Variants of a minibinder against a Pseudomonas aconitase B HEAT-like domain-containing protein

The target was an aconitase B HEAT-like domain-containing protein from Pseudomonas.

Target sequence: MLYAYQQYLMACEKAGMAPRFLNAEQTNGLIELLQNPPAFEEAVLVDLFANKVSSETKAMKLKKSYLQAIISGEIYCPIIGKQRASEMLEQSPDDAELM

Starting binder: SLLNKREKRQAEELEEKMKGNPKVKNVYRAVKNYLLDPRPEKFERAKRLFKKLSPKETEELRRIIQSFLRENGGKAEKMLVKVFEVRIRIMNQ

This is the structural model for those sequences.
Amino acid sequence: MLYAYQQYLMACEKAGMAPRFLNAEQTNGLIELLQNPPAFEEAVLVDLFANKVSSETKAMKLKKSYLQAIISGEIYCPIIGKQRASEMLEQSPDDAELM
Amino acid sequence: SLLNKREKRQAEELEEKMKGNPKVKNVYRAVKNYLLDPRPEKFERAKRLFKKLSPKETEELRRIIQSFLRENGGKAEKMLVKVFEVRIRIMNQ
């Protein structure tokens, strides 16, 4: 999955096209990989999770729930520490407060 | 250069984490040098050195990179994505 998605992203960039972002099902799969990352895929996985998760309600809820679990200590992630998880939550917009 | 100034600093800092393991350091340095000046001969050198790593040496390189990523978070992520992209190209050849 990761290699194919990375190839898709590179093809989109070459073609000048906007890539599709990860939906809720793909985000669940990404979370599984974050917990047991394949060798030499760690940085790409973190970058995808930080920047390519869809803003749709289901996908964003999964992302925020996982990050909150890291911060609380409920879940250990070998490649996202509590500081980074807090930063990602902060980067997730607080648009609910504005809307 | 495929690395901006912030990424160059992070790439140099990661290399310093490898000074205790010369073979692993040399492989990483070859990838870094390609990213700093992306010429075909530098890519070929990185490929040759990377493919010569033993499973034990590959695991050591992975462990150092994983620790660095976790310790440096967002600052290291963009640089390491580029390192990973070079490795993908190497492994597909």
């Amino acid at each position: 999955m990761l290699y194919a998605y990375q190839q898709y992203l590179m093809a989109c960039e070459k073609a000048g096209m906007a890539p599709r972002f990860l939906n809720a099902e793909q985000t669940n799969g990404l979370i599984e990989l974050l917990q047991n990352p394949p060798a030499f895929e760690e940085a790409v996985l973190v970058d995808l999770f930080a920047n390519k998760v869809s803003s749709e309600t289901k996908a964003m809820k999964l992302k925020k729930s996982y990050l909150q679990a890291i911060i609380s200590g409920e879940i250990y992630c070998p490649i996202i520490g509590k500081q980074r998880a807090s930063e990602m939550l902060e980067q997730s917009p607080d648009d609910a407060e504005l809307m | 250069s495929l690395l901006n100034k912030r990424e160059k600093r992070q790439a140099e800092e990661l290399e310093e984490k490898m000074k205790g393991n010369p073979k692993v350091k040399n492989v990483y340095r070859a990838v870094k040098n390609y990213l700093l000046d992306p010429r075909p001969e530098k890519f070929e050198r990185a490929k040759r050195l990377f493919k010569k790593l033993s499973p034990k040496e590959t695991e050591e390189l992975r462990r150092i990179i994983q620790s660095f990523l976790r310790e440096n978070g967002g600052k290291a992520e963009k640089m390491l994505v580029k390192v990973f992209e070079v490795r993908i190209r190497i492994m597909n050849q």

All structures and binding outcomes here were computed, not measured.

Round 1. Predicted affinity for the F50→V + R87→K variant stayed about the same. Both original binder residues lay against target F40. Lysine kept that contact while the shorter valine lost it, suggesting that the ring at position 50 was dispensable. The starting design remained the baseline.

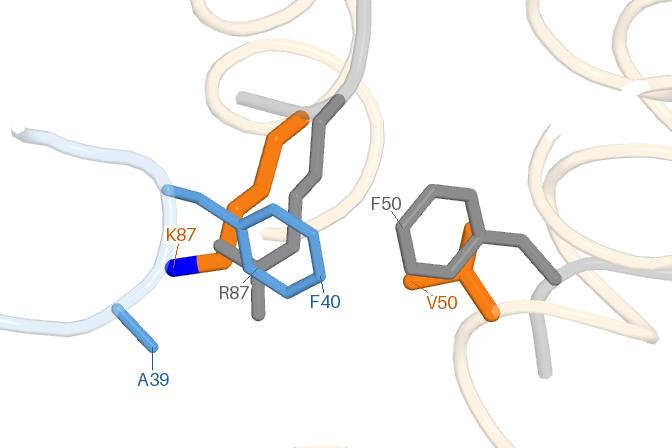
F50→V + R87→K beside target A39 and F40, with old side chains in gray, new ones in orange and target residues in blue. The close-ups each come from a single predicted structure, whose polar contacts are dashed; the description keeps to bonds found in a majority of the models.

Round 2. With T58→I + Q66→V, modelled binding improved greatly, and the pair entered the baseline. Both positions sat on binder helix 4, where isoleucine kept threonine's contact with target F40, and position 66 switched from target I79 to E42. A more hydrophobic neighbour probably suited the F40 ring, though neither edit was tested alone.

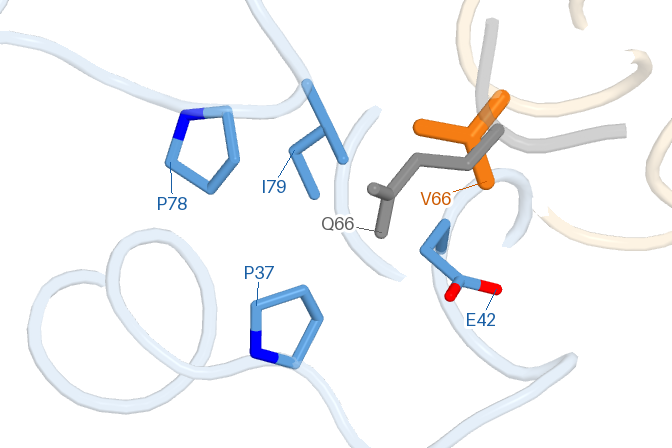
Q66→V with target P37, E42, P78 and I79.

Round 3. With R87→L installed, the design was predicted to be a better binder and became the baseline. This helix 5 position still touched target F40, and binder I88 and M91 now joined it. Replacing a charged side chain with leucine apparently helped a nonpolar cluster close around the ring.

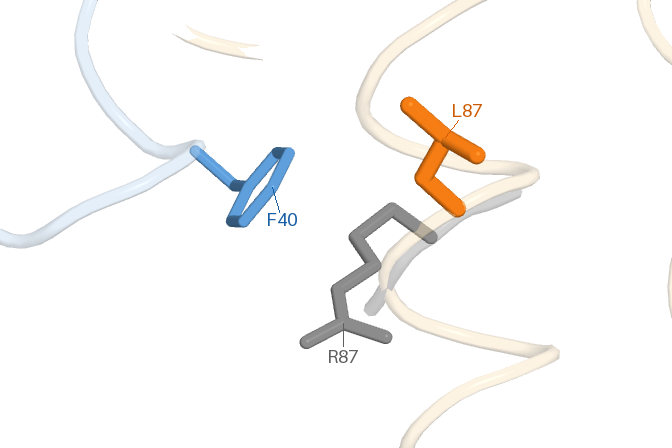
R87→L next to target F40.

Round 4. Computed affinity for L69→K + L80→Q fell sharply, and the baseline stood. Binder L69 had rested on target E42 and A43, while binder L80 only grazed A43. The variant could not be placed reliably on the target, so its contacts were unknown. Burying a lysine or weakening the binder's own packing could have been responsible.

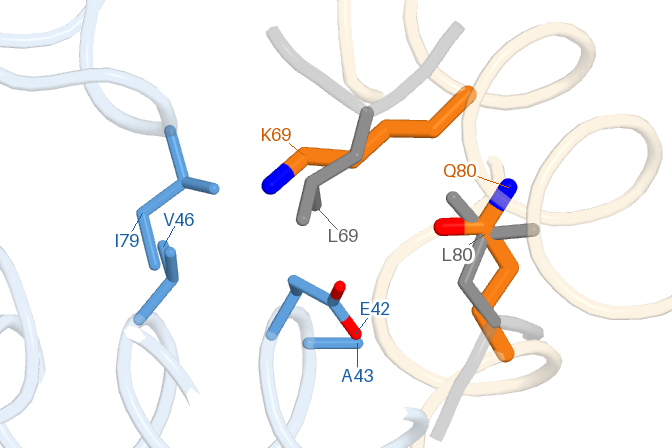
L69→K + L80→Q with target E42, A43, V46 and I79.

Round 5. For E77→W, predicted binding suffered badly, and the edit was dropped. The glutamate on helix 5 had touched target V46 and formed a salt bridge with target R84. Tryptophan lay against target D47 and N51 instead, and binder K78 lost its salt bridge to D47. The bulky ring seemed to disturb its neighbour's charge pairing as well as removing its own.

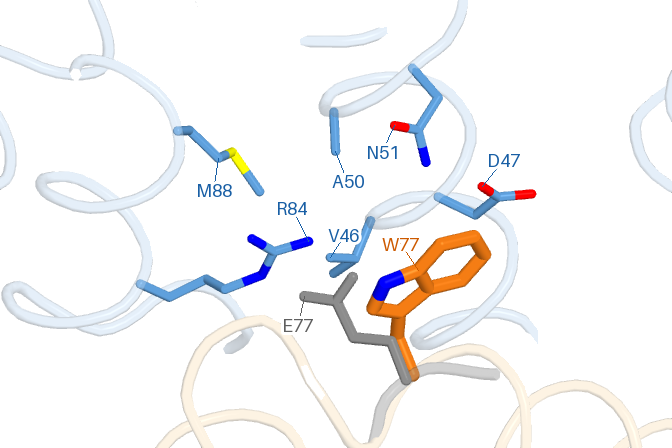
E77→W among target V46, D47, N51 and R84.

Round 6. Carrying R62→H + F84→W, the design was modelled as a far poorer binder and was set aside. Histidine on helix 4 replaced the salt bridge to target E42 with a hydrogen bond. Tryptophan on helix 5 kept phenylalanine's contacts with target F40, E42 and A43 and added E41, but binder I88 came off target F40. Lost charge, added bulk or both could explain the decline.

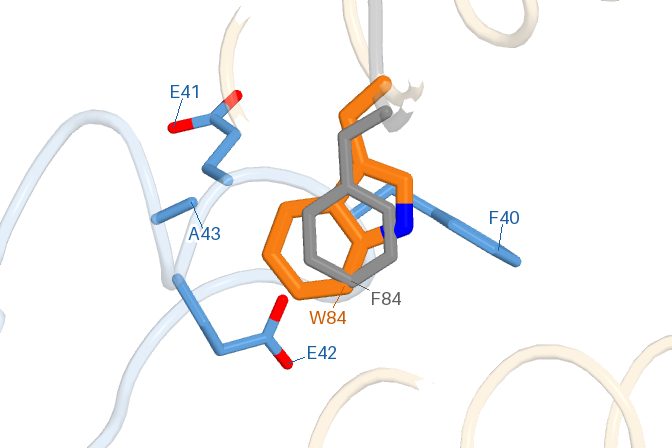
F84→W beside target F40, E41, E42 and A43.

Round 7. Predicted affinity for R62→S + R70→Q dropped steeply, so both arginines stayed. Serine still touched target F40 but lost A39 and the E42 salt bridge. Binder R70 had stretched along target Y76, I79, I80 and G81, hydrogen bonding to the backbone of C77 and P78. Glutamine kept only the P78 bond. Either arginine's reach and charge may have mattered.

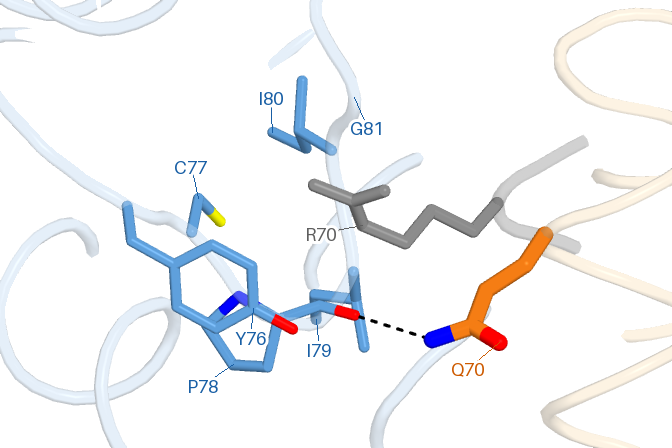
R70→Q alongside target residues Y76 through G81.

Round 8. In the case of I88→Y + M91→V, computed binding weakened, and the pair was not kept. Valine preserved methionine's contact with target F40, whereas tyrosine lost isoleucine's and found no stable partner. That plausibly thinned the nonpolar cover that helix 5 gave the ring.

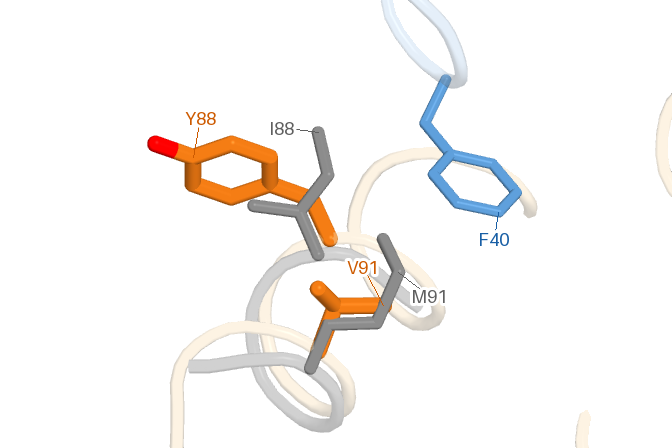
I88→Y + M91→V near target F40.

Round 9. With E77→V + M91→R in place, the prediction was for a roughly equivalent binder, leaving the baseline unchanged. Valine touched target V46 and D47, giving up the salt bridge to target R84 but also removing a negative charge near D47. Arginine stayed on target F40 and hydrogen bonded to the A39 backbone. Gains and losses may have cancelled, and the tie suggested that round 5 involved more than losing the R84 bridge.

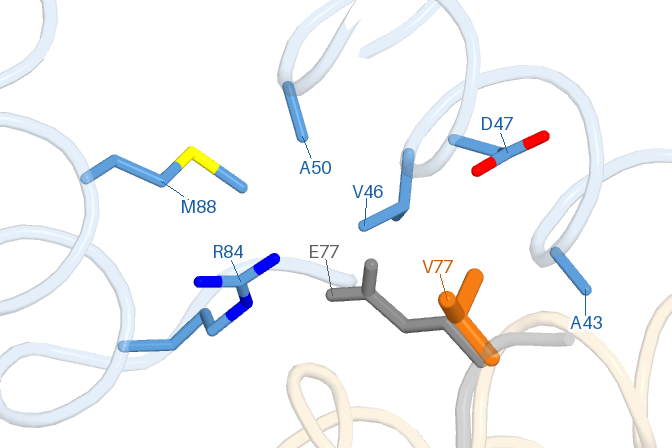
E77→V among target V46, D47 and R84.

Round 10. Expected affinity for R62→H + L69→F went down, and the baseline held. Histidine again hydrogen bonded to target E42 in place of the salt bridge. Phenylalanine extended leucine's contacts to target V46 and I79, while binder R70 lost its hold on target Y76, C77 and I79. The added packing apparently did not cover those losses.

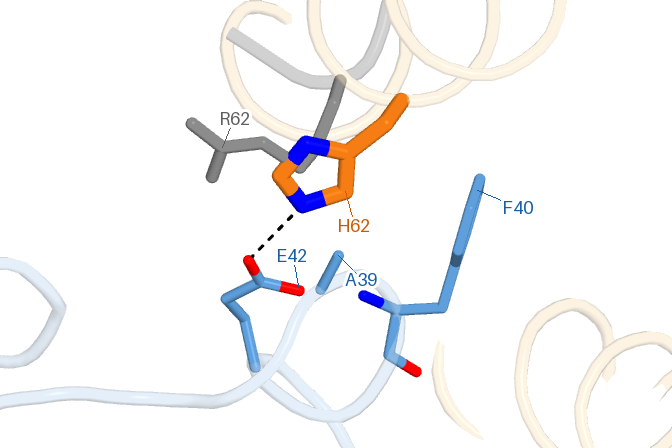
R62→H with target A39, F40 and E42.

Round 11. As for F84→V, modelled binding was essentially unaffected, and the edit was not adopted. Phenylalanine had pressed against target F40, E42 and A43, whereas valine only brushed the surface. Binder L61 and I65 gained contact with target F40, perhaps compensating. A large ring at position 84 therefore looked unnecessary.

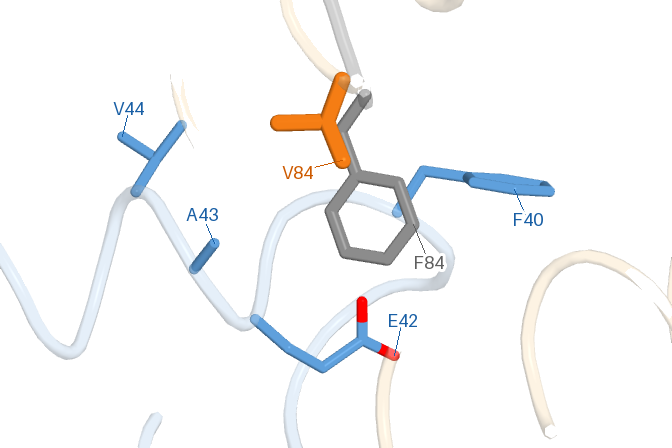
F84→V near target F40, E42, A43 and V44.

Round 12. With F84→S + E85→L installed, the design was predicted to be a stronger binder and became the baseline. Serine hydrogen bonded to the backbone of target F40, and leucine reached target V44, where glutamate had made no lasting contact. Binder F50, L61 and I65 also settled against target F40. The small serine may have allowed a closer fit while leucine added hydrophobic contact, but their shares could not be separated.

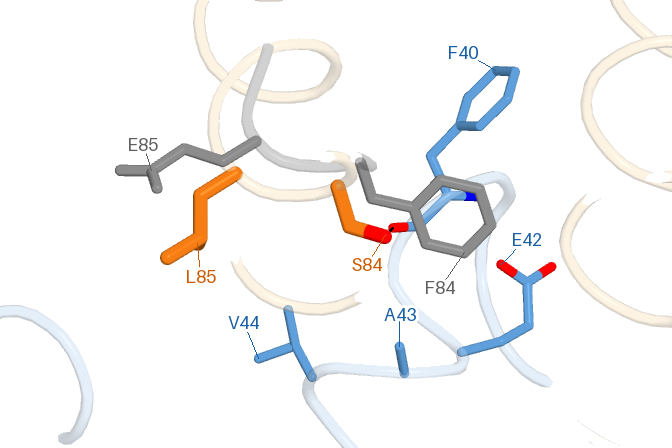
F84→S + E85→L with target F40, E42, A43 and V44.

Round 13. Computed affinity for S84→Q decreased, so serine stayed. Glutamine hydrogen bonded to the backbone of target F40, E42 and A43 and to the E42 side chain. However, binder F50 left target F40, and binder I88 left target E41. The extra hydrogen bonds may not have repaid the lost packing and the cost of burying a longer polar group.

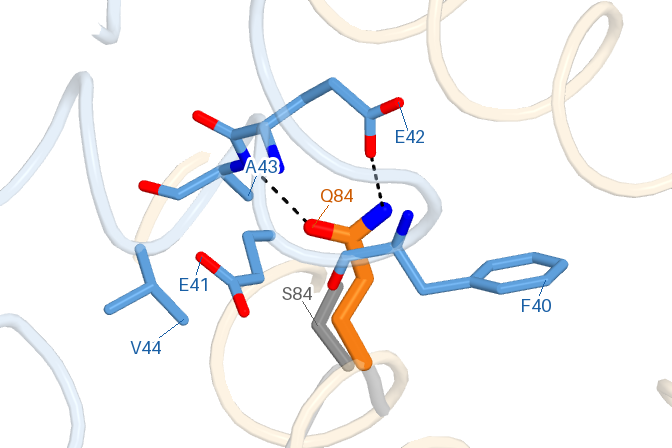
S84→Q alongside target residues F40 through V44.

Round 14. With R62→W + K78→L, predicted binding deteriorated severely, and both edits were discarded. Tryptophan touched target F40 and hydrogen bonded to E42, while leucine had no consistent partner. The salt bridges to target E42 and D47 were gone and the binder shifted, suggesting that these charge pairs helped position it.

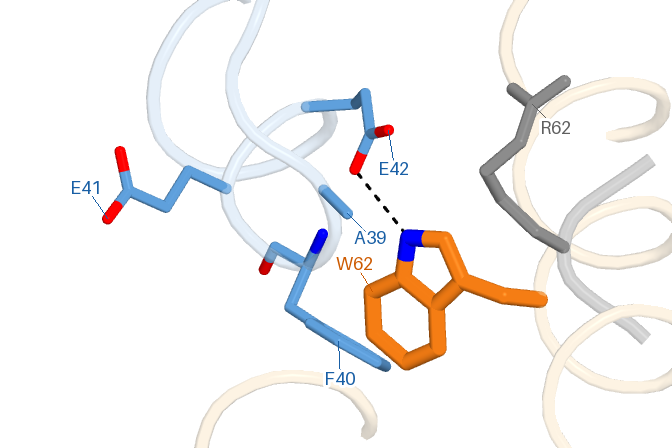
R62→W beside target A39, F40, E41 and E42.

Round 15. Bearing F50→E + R62→F, the design was computed to be a much weaker binder and was not carried forward. No dependable bound structure emerged to explain why. Chemically, the edits put an acid where the binder had met target F40 and removed the positive partner of target E42, either of which could have hurt.

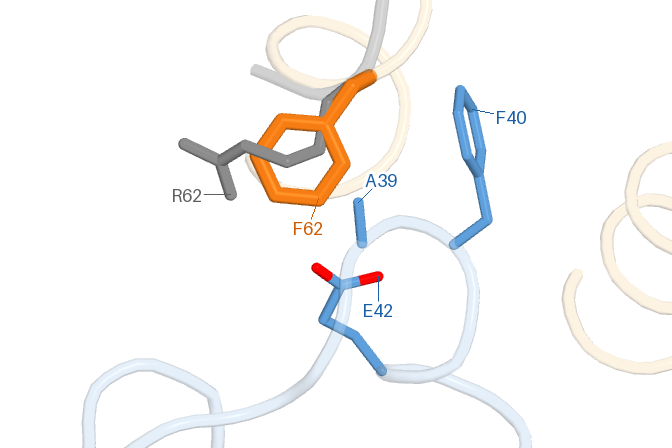
R62→F with target A39, F40 and E42.

Round 16. Predicted affinity for F50→L + G74→P was about level, and the baseline was retained. Leucine lost contact with target F40, as valine had in round 1. Proline on helix 5 rested against target R84 and E87, which glycine had hardly reached. Either both effects were small or they offset each other.

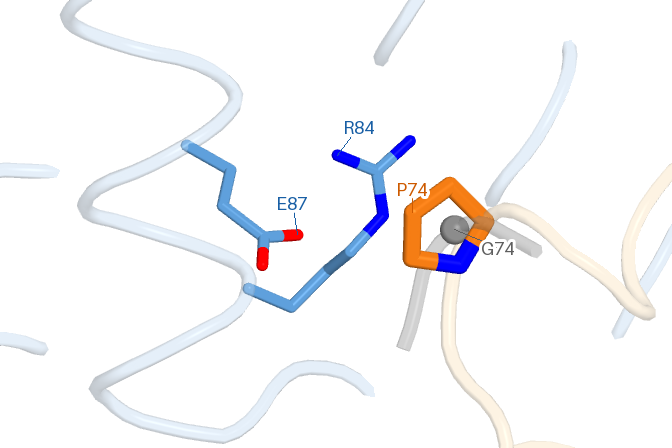
G74→P near target R84 and E87.

Round 17. For R70→L + S84→W, modelled binding suffered heavily, and the pair was rejected. Leucine touched target I79, but its side chain could not hydrogen bond to the C77 and P78 backbone. Tryptophan kept the bond to the target F40 backbone and spread across target Y3, Q6, F40, E41 and V44, while binder V81 and L85 lost target A43 and V44, respectively. Crowding and the missing loop bonds were both plausible causes.

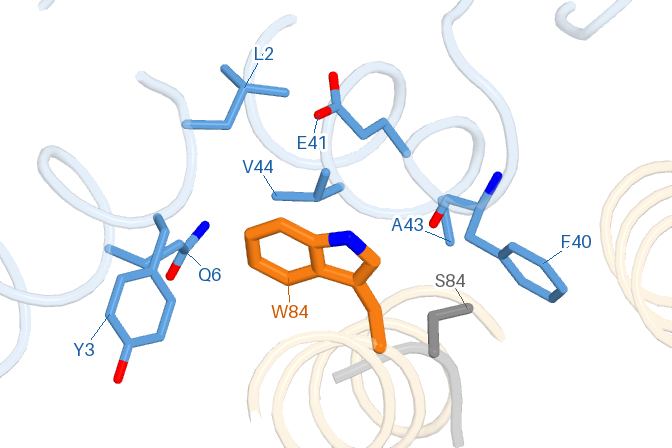
S84→W among target Y3, Q6, F40, E41 and V44.

The best design overall came from round 12 and carried T58→I + Q66→V + F84→S + E85→L + R87→L. It was predicted to bind far better than the start, with a confidently modelled interface.

Final binder: SLLNKREKRQAEELEEKMKGNPKVKNVYRAVKNYLLDPRPEKFERAKRLFKKLSPKEIEELRRIIVSFLRENGGKAEKMLVKVSLVLIRIMNQ

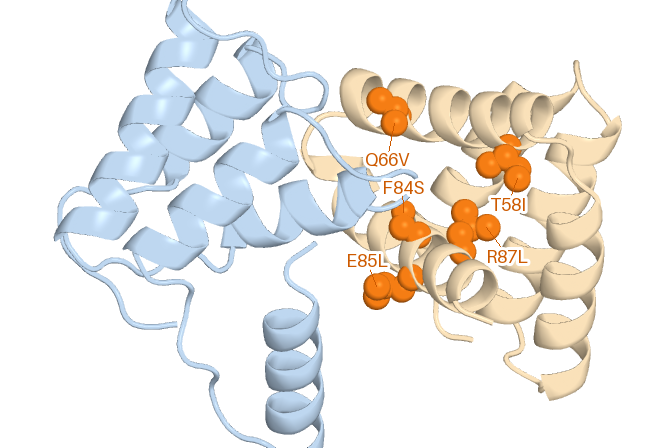
The whole final complex, with the target in pale blue, the binder in pale orange and side chains that differ from the start as orange spheres.

The predictions favored a nonpolar shell around target F40, built from binder I58, L61, I65, L87, I88 and M91, with binder F50 apparently optional. Beside it, they favored aliphatic side chains at binder positions 66, 69, 81 and 85, lying along target E42 to V44. At binder position 84, a small serine bonded to the target backbone did well in company with L85.

The favored polar contacts were binder R62 with target E42, binder K78 with target D47, and binder R70 with the target C77 and P78 backbone. Every variant replacing one of these basic residues was predicted to bind worse, although each also carried another edit. The predictions argued against tryptophan at binder position 77 and glutamine at 84 and, less certainly because the edits were paired, against tryptophan at 84, tyrosine at 88 and new charges at 50 or 69. Extra contacts from a larger side chain generally did not pay when its neighbours lost theirs.